# Changes to a nanobody directed at a Vairimorpha checkpoint protein

A tyrosine near the C-terminal end of the target, a checkpoint protein from Vairimorpha, lay against the CDR3 loop of the starting nanobody. It belonged to a surface of strands bordered by loops bearing charged residues.

Target sequence: MIVELKNKNIFMSILSIFKNKDKINLSINKDSMLLESIALQKYYINIPNTIFNTSESCNKFTINPKYLYDALILLDTNNFEVNIDQVKVYTSISYIKIPFTLSIHHQYEEILDIYTKFVVTNKVISIFSNMTGLVKYEIEDTKLFIRKIGKEAIEEIEIKKLSFIETGELSFCCSNEWTDIVHPILNFVDNVLFLFSANVLCLQFLFKNEEKIYFEIQVPRSLIE

Starting nanobody: QVQLVESGGGSAQPGGSLRLSCAVSGSNRIPVRMGWFRQAPGKQRELVARIRLSNGETNYADSVKGRFTISRDNGWNTVYLQSNSLKPEDSAVYYCNVELANFALGRDDEYWGQGTQVTVSS

Modelled complex:
Amino acid sequence: MIVELKNKNIFMSILSIFKNKDKINLSINKDSMLLESIALQKYYINIPNTIFNTSESCNKFTINPKYLYDALILLDTNNFEVNIDQVKVYTSISYIKIPFTLSIHHQYEEILDIYTKFVVTNKVISIFSNMTGLVKYEIEDTKLFIRKIGKEAIEEIEIKKLSFIETGELSFCCSNEWTDIVHPILNFVDNVLFLFSANVLCLQFLFKNEEKIYFEIQVPRSLIE
Amino acid sequence: QVQLVESGGGSAQPGGSLRLSCAVSGSNRIPVRMGWFRQAPGKQRELVARIRLSNGETNYADSVKGRFTISRDNGWNTVYLQSNSLKPEDSAVYYCNVELANFALGRDDEYWGQGTQVTVSS
């Protein structure tokens, strides 16, 4: 199976989100490519065939994303081949082989029963990154607060200028680590949709310029505290 | 299920105005694009106006530029078409069209309203 990157720049920016992960799952067909990182926080990116080209499909496979990233840079190529047990990044005269790693079976599950949802712009995301680690999202008097709970002090940020689509009571503890991870793609994003269920914060990234990229993060509620 | 609620159609005199609205309900997915298409008897369905909800970018058919204005509400689920300086050739069934992002399948799912009649007297 031959894959050609039509837009290497945006593909490399997407791939760099995962550079500190030891593995990602890939699924590729002629219409789309799905990248998944399945850990405590789950990351899902669907990439359209405007970004890559292939005439075939492959079964889901697992690789170290840093090795793919580094190989595409080192060989300065837009091409890779998916074989039975490896990815081969190549030019006319050279190649790097990246073996598959052990995969974990997983299926995407849509998060249902959303009770609070709102939209923020890509510019407001930097305010969220000021509150790293374990935080609490709270709505009081129709205002959104992000609170970091320490033993001796509570840091608090009021988030202004939100577009509430559906408001309810909100008190949701979770890790905000995703805010640092997504920096490489924020310049391609217009808005981020926050969707709160009882046990999961679902983040959906809305891309600029008619890009049919579908990026979702699922952040579990923290049971501690 | 996804539901589109259209309103605002009816009759007008030439040079008059109508305001169409379309609201999306029954889904947790946010609309990516919303707009209006129209179909006169014996003609193909054609784009009238469309708005990308994330950034507010609009696209109009040449035949309505300067006369029709598409807008959205702050809640991201309702779109309006302000139709001014109406002409007899604007008479058609107007269909709301909505594209919802399907993150599970990595595509946009397209939905159509039932249509609302706009009639401009000749």
């Amino acid at each position: 199976m031959i894959v050609e990157l039509k837009n290497k720049n945006i593909f490399m920016s997407i791939l760099s989100i995962f550079k500190n992960k030891d593995k990602i799952n890939l699924s590729i067909n002629k219409d789309s490519m799905l990248l998944e990182s399945i850990a405590l926080q789950k990351y899902y990116i669907n990439i359209p065939n405007t970004i890559f080209n292939t005439s075939e499909s492959c079964n889901k496979f697992t690789i170290n994303p840093k090795y793919l990233y580094d190989a595409l840079i080192l060989l300065d190529t837009n091409n890779f081949e998916v074989n039975i047990d490896q990815v081969k990044v190549y030019t006319s005269i050279s190649y790097i082989k990246i073996p598959f790693t052990l995969s974990i079976h997983h299926q995407y599950e849509e998060i249902l029963d959303i009770y609070t949802k709102f939209v923020v712009t890509n510019k407001v995301i930097s305010i969220f990154s000021n509150m790293t680690g374990l935080v609490k999202y709270e709505i009081e008097d129709t205002k959104l607060f992000i609170r970091k709970i320490g033993k001796e002090a509570i840091e608090e940020i009021e988030i202004k200028k939100l577009s509430f689509i559906e408001t309810g009571e909100l008190s949701f503890c979770c890790s905000n680590e995703w805010t640092d991870i997504v920096h490489p793609i924020l310049n391609f994003v217009d808005n981020v949709l926050f969707l709160f269920s009882a046990n999961v914060l679902c983040l959906q990234f809305l891309f600029k310029n008619e890009e049919k990229i579908y990026f979702e993060i699922q952040v579990p509620r923290s049971l501690i505290e | 299920q996804v539901q589109l609620v259209e309103s605002g159609g009816g009759s007008a005199q030439p040079g008059g105005s109508l305001r169409l609205s379309c609201a999306v309900s029954g889904s947790n997915r946010i609309p990516v694009r919303m707009g209006w298409f129209r179909q006169a008897p014996g003609k193909q369905r054609e784009l009238v106006a469309r708005i990308r909800l994330s950034n507010g970018e609009t696209n109009y058919a040449d035949s309505v530029k300067g006369r029709f204005t598409i807008s959205r509400d702050n809640g991201w689920n309702t779109v309006y078409l302000q139709s001014n300086s109406l002409k007899p050739e604007d008479s058609a069934v107007y269909y709301c069209n909505v594209e919802l992002a399907n993150f599970a399948l990595g595509r946009d799912d397209e939905y159509w309203g039932q249509g609302t009649q706009v009639t401009v007297s000749s």

Binding was never measured, and every structure and outcome described here is a computational prediction. Residues are numbered sequentially along each chain, without an antibody numbering scheme.

At the start, the binder's A101, F103 and D108 met that tyrosine, the target's Y214. The binder's I30 and W76 covered a hydrophobic patch including the target's I165 and L206, while its R33 and R52 formed salt bridges with the target's E210.

## F103→A/D108→N

Due to F103→A/D108→N, the predicted interaction was severely undermined. The binder's F103 had rested on the target's Q204, Y214 and F215, and its D108 had paired with the target's K212 and hydrogen-bonded to Y214. The mutant could not be placed reliably, so the loss of the ring could not be separated from that of the charge.

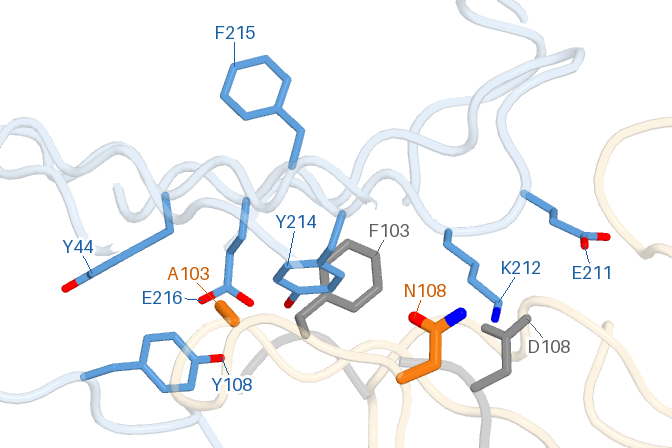
F103→A/D108→N near the target's K212, Y214 and F215, with old side chains gray, new ones orange and target residues blue. Each close-up shows one of several predicted models, with close polar atoms joined by dashes; the text follows the consensus of the predictions, so the two can differ.

## R29→Q/R107→Y

I read R29→Q/R107→Y as a loss for predicted binding. The binder's Q29 hydrogen-bonded to the target's Y108 and Q204, where arginine had only grazed E110, and its Y107 found no lasting partner. The binder's D108 lost its packing and backbone bond with the target's Y214, which may have outweighed the new bonds.

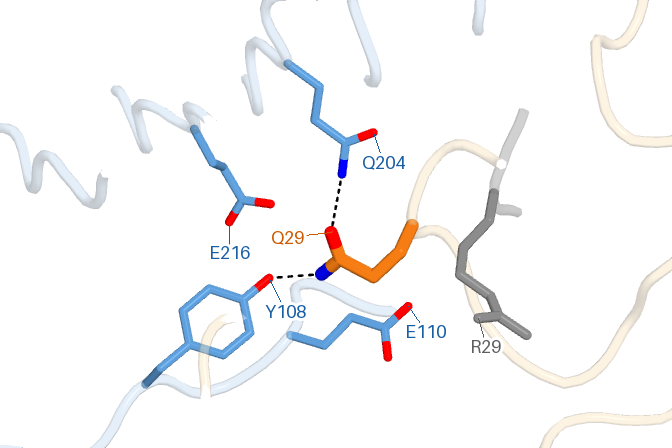
R29→Q with the target's Y108, E110 and Q204.

## I30→M/R33→Y

I30→M/R33→Y left the binder's modelled hold tighter than that of the starting design. In a shifted pose, the binder's M30 kept the contacts with the target's L193 and L206, left I165 and added a backbone hydrogen bond to Q204. Its Y33 made no stable contact, removing both a salt bridge with the target's E210 and a possible repulsion from K212. The binder's S27 and N28 gained hydrogen bonds to the target's E110–I111 loop, while its D108 lost the bonds to K212 and Y214. Both changes were carried forward.

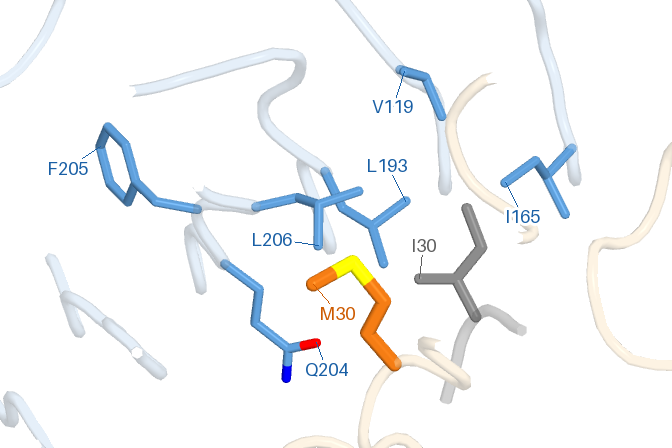
I30→M with the target's I165, L193, Q204 and L206.

## M30→I/F103→A

Grafting M30→I/F103→A onto the best design so far loosened its predicted grip, and the pose moved. The binder's I30 still touched the target's L193 and L206 but lacked the bond to Q204. Its F103 had lain among the target's Y108, Q204, Y214, F215 and E216, whereas A103 offered only a backbone bond to N46. Alanine was probably too small for this surface, although the reversion at position 30 may also have contributed.

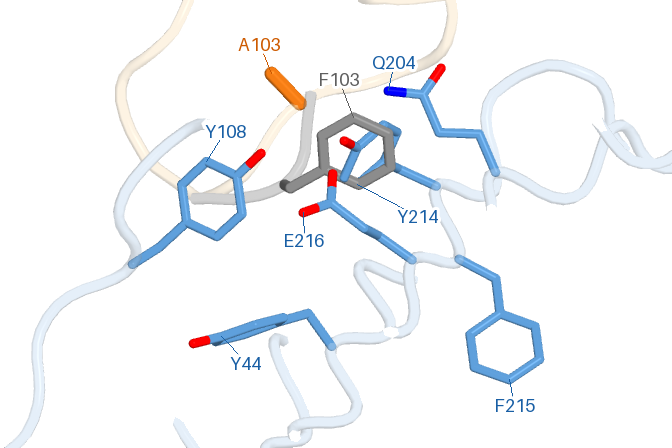
F103→A with the target's Y108, Y214 and F215.

## A101→P

For the A101→P mutant, the expected affinity declined. Both residues sat against the target's Y214, but the binder's N102 lost its backbone bond to the target's N46, and its L105 left the target's S27. Proline restricts the backbone and may have distorted CDR3, at a cost that renewed bonds from the binder's D108 to the target's K212 and Y214 did not offset.

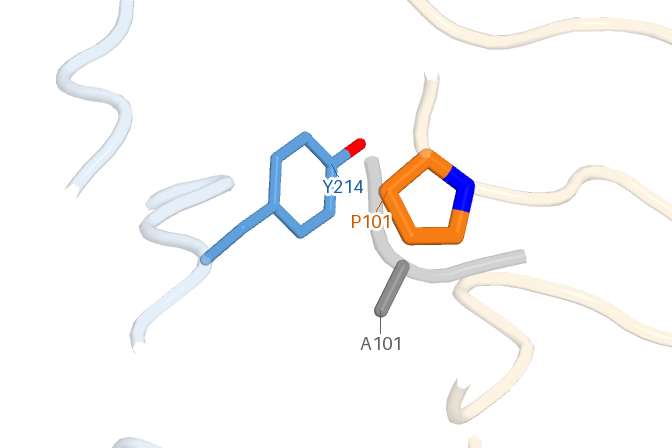
A101→P beside the target's Y214.

## R107→S

Computationally, the binder carrying R107→S bound comparably to the best design so far. Arginine had only brushed the target's Y108 and E110, and serine made no persistent contact, so there was apparently little to lose. R107 was retained.

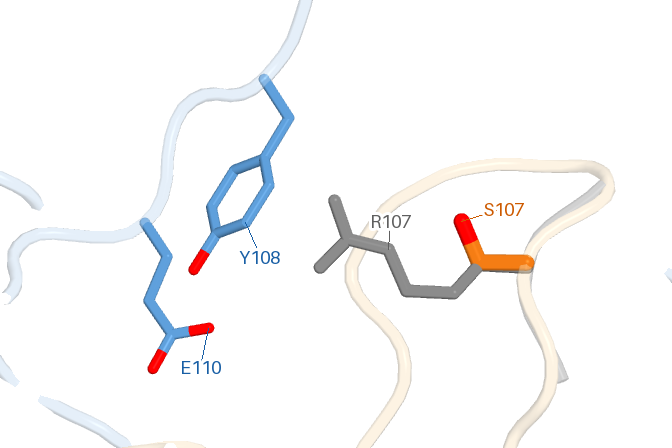
R107→S near the target's Y108 and E110.

## N28→S/D108→P

Due to N28→S/D108→P, the computed interaction was reinforced. The binder's S28 gave up asparagine's packing on the target's I114 and L195, kept the bonds to E110 and I111, and added a side-chain bond to E110 and a backbone bond to Q204. The smaller residue may have fitted this loop more closely. Neither aspartate nor proline at binder position 108 held a steady contact, but the adjacent R107 gained a salt bridge with the target's E110. This mutant became the best design so far.

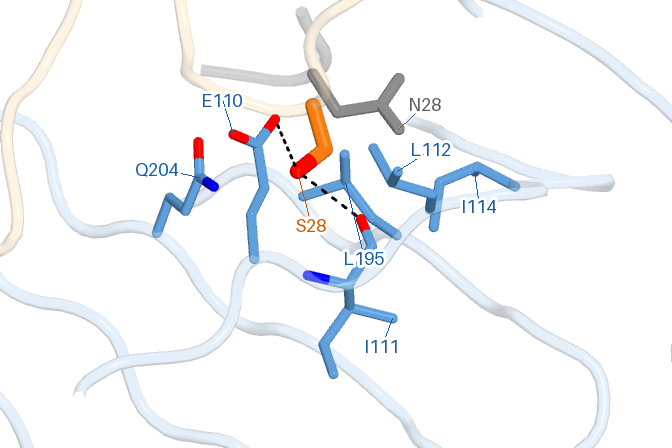
N28→S with the target's E110, I111, I114 and Q204.

## E99→S/A101→E

E99→S/A101→E amounted to a heavy loss for predicted binding. The binder's E99 had formed a salt bridge with the target's K212, and its A101 had fitted against Y214. No trustworthy pose emerged for the mutant. Removing the ion pair and pressing a larger, charged residue against the ring were both plausible causes.

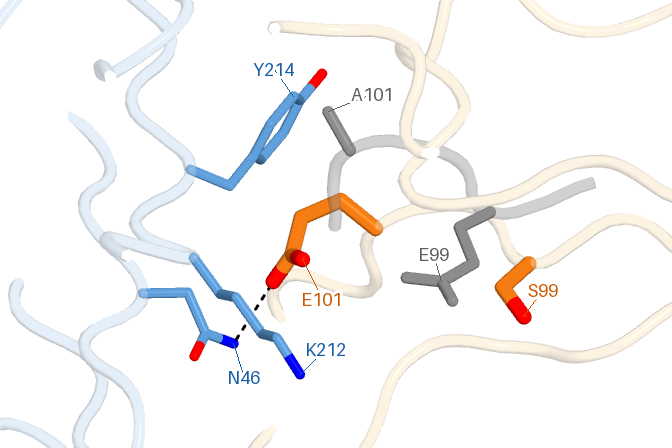
E99→S/A101→E with the target's N46, K212 and Y214.

## S28→N/L105→P

S28→N/L105→P left the modelled hold looser than in the best design so far. The binder's N28 recovered contact with the target's I114 and L195 but lacked serine's additional bonds to E110 and Q204. Its L105 had spanned the target's S27, S32 and L34, of which proline reached only L34. Either change could have been responsible.

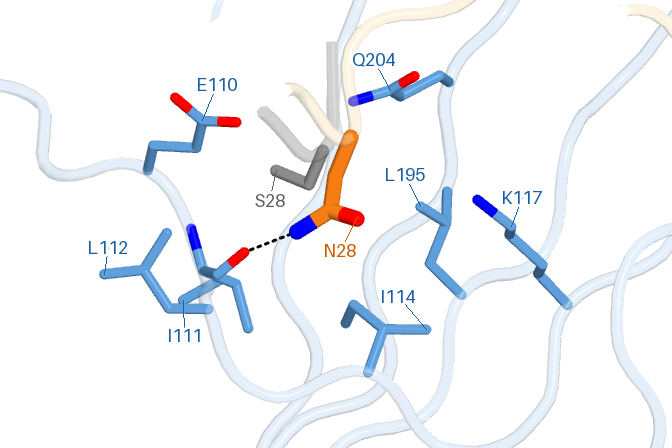
S28→N with the target's E110, I111, I114 and Q204.

## V32→T/E99→K

Introducing V32→T/E99→K weakened the predicted grip. The more polar T32 of the binder stayed on the target's Y214 but lost valine's contact with L206. The charge reversal at binder position 99 abolished the salt bridge with the target's K212, and lysine found no replacement partner. Hydrophobic packing and charge pairing were thus lost together.

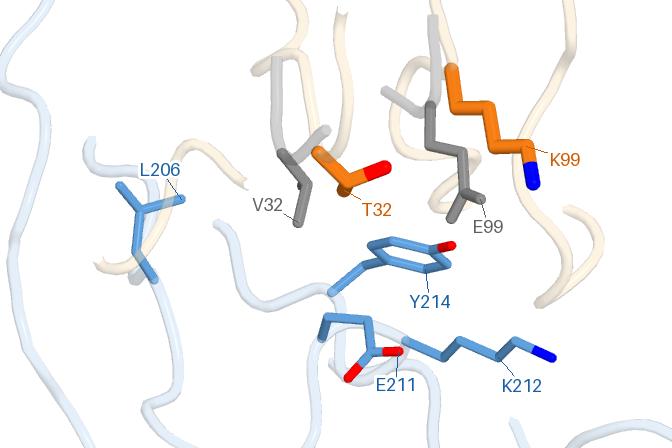
V32→T/E99→K with the target's L206, K212 and Y214.

## R29→K/A104→P

For the R29→K/A104→P mutant, the computed affinity fell sharply. The binder's K29 kept arginine's contact with the target's E110 and also reached Y108. Its P104, however, lost alanine's contact with that tyrosine and merely skimmed the target's N46, while its S28 and F103 both disengaged from the target's Q204. Strain from the proline seemed the likelier cause, but it was not tested alone.

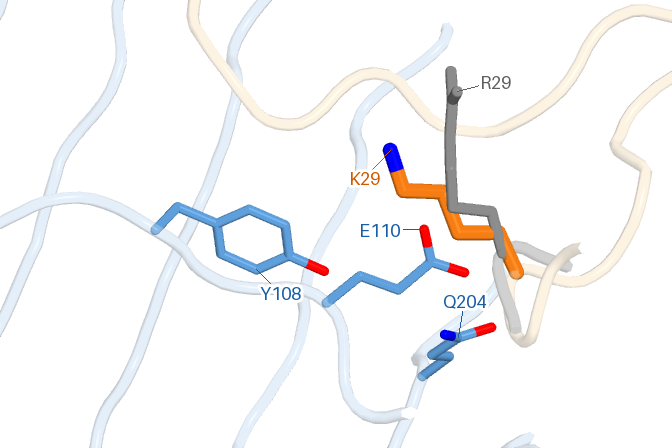
R29→K with the target's Y108, E110 and Q204.

## S54→G

In the model, the binder carrying S54→G bound more favorably than the best design so far. Serine had rested on the target's L206, whereas glycine hardly touched L206 or N191, so local contacts did not explain the gain. A more flexible CDR2 may have let the binder settle differently. Its G75 gained a backbone bond to the target's K117, and its D109 hydrogen-bonded to Y214 and took over the K212 salt bridge from the binder's E99. The change was kept.

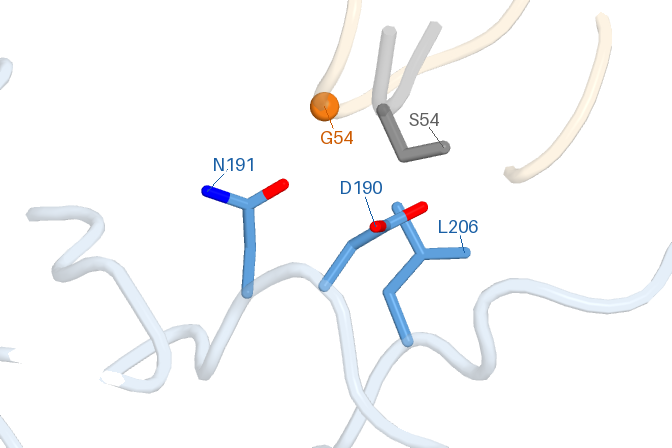
S54→G with the target's D190, N191 and L206.

## L100→Y

Due to L100→Y, the predicted interaction was greatly weakened. The binder's leucine had scarcely met the target's Y214, and tyrosine added only a backbone bond to K212. Elsewhere, contacts were rearranged, with the binder's R29, M30 and R52 losing their packing on the target's E110, Q204 and L206, respectively. The bulkier side chain probably acted indirectly, by altering how the binder's loops sat.

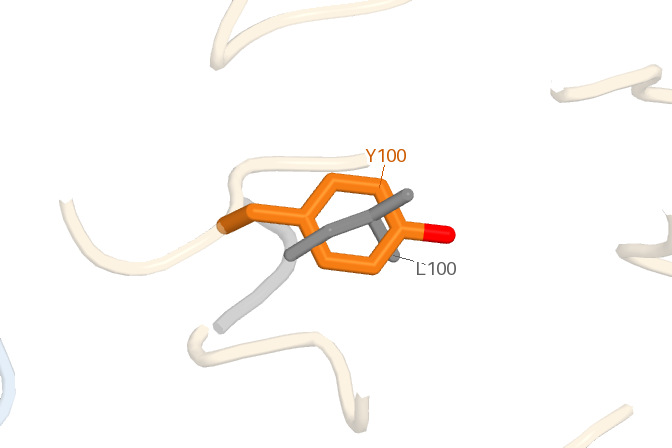
L100→Y, with no target residue close enough to be drawn.

## S27→F

I regard S27→F as a loss for modelled binding. The binder's serine had hydrogen-bonded to the target's E110, whereas phenylalanine lay against K117 and I165 and made a backbone bond to K117. The binder's S28 lost bonds to the target's E110 and I111, and its G75 lost the bond to K117. The new packing apparently did not repay the disruption of this polar network.

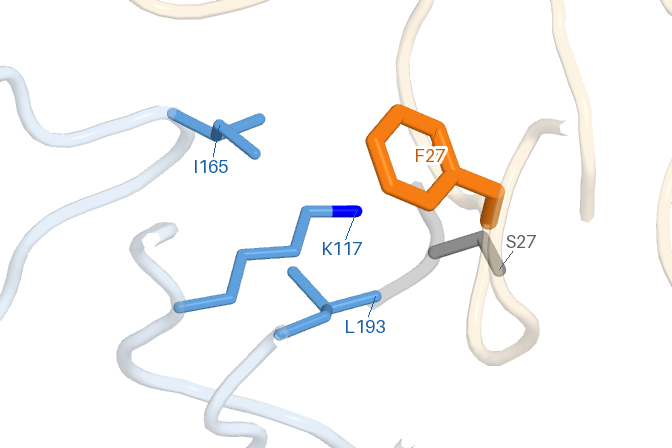
S27→F with the target's K117, I165 and L193, the old binder laid onto the new pose.

## N55→D/D109→F

N55→D/D109→F left the predicted hold about as it was. The binder's N55 had been marginal to the target's N191, but its D109 had engaged both K212 and Y214, and neither replacement made a stable contact. New contacts, including a salt bridge from the binder's R29 to the target's E110, may have compensated. The changes were not adopted.

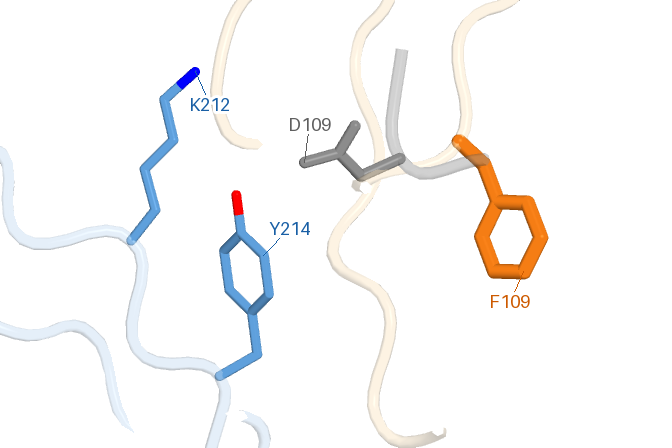
D109→F near the target's K212 and Y214.

## F103→M/L105→W

Grafting F103→M/L105→W onto the best design so far greatly loosened its expected grip. The binder's M103 kept most of phenylalanine's neighbors but lost the target's Q204. Its W105 left the target's L34, spread over S27, I28, N29, C58 and K60, and hydrogen-bonded to S32. The binder's G75, W76 and D109 lost contacts with the target's K117, I165 and K212, respectively. The large indole may have displaced the binder, though the missing phenyl ring could also have mattered.

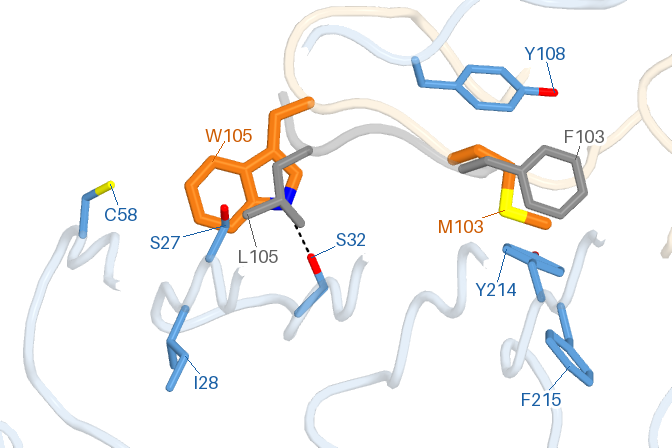
F103→M/L105→W with the target's S27, S32, Y108, Y214 and F215.

## The combined changes: N28→S/I30→M/R33→Y/S54→G/D108→P

The best design overall carried these changes. It was predicted to bind far better than the starting nanobody, and its interface was modelled with confidence.

Final nanobody: QVQLVESGGGSAQPGGSLRLSCAVSGSSRMPVYMGWFRQAPGKQRELVARIRLGNGETNYADSVKGRFTISRDNGWNTVYLQSNSLKPEDSAVYYCNVELANFALGRPDEYWGQGTQVTVSS

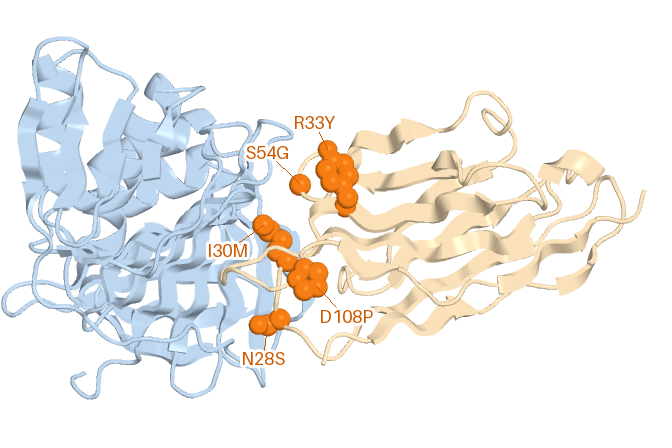
The final complex, with the target pale blue, the binder pale orange and side chains that differ from the start as orange spheres.

## What the target wants from a binder

The predictions favored a CDR3 fitted around the target's Y108, Y214 and F215, with phenylalanine at binder position 103, alanines at 101 and 104, and leucine at 105 against the target's L34. In CDR1, they favored small polar serines at 27 and 28 for hydrogen bonding to the target's E110–I111 loop. The binder's M30, V32, L53 and W76 supplied nonpolar cover for the target's V119, I165, L193 and L206, and glycine was preferred to serine at binder position 54. Support for positions 28, 30, 32 and 103–105 came from paired changes, and L53 and W76 were never varied.

Charge pairing appeared more negotiable. The target's K212 was met by different acidic binder residues in different designs, and the binder's R107 and D109 could each be replaced without a clear net cost in the designs tested.

The predictions disfavored aromatic bulk at binder positions 27 and 100 and proline at 101. Less certainly, they argued against proline at 104 or 105, tryptophan at 105, and loss of the ring at 103 or the acid at 99. New contacts were generally a poor bargain when they came at the expense of the existing fit of CDR1 and CDR3.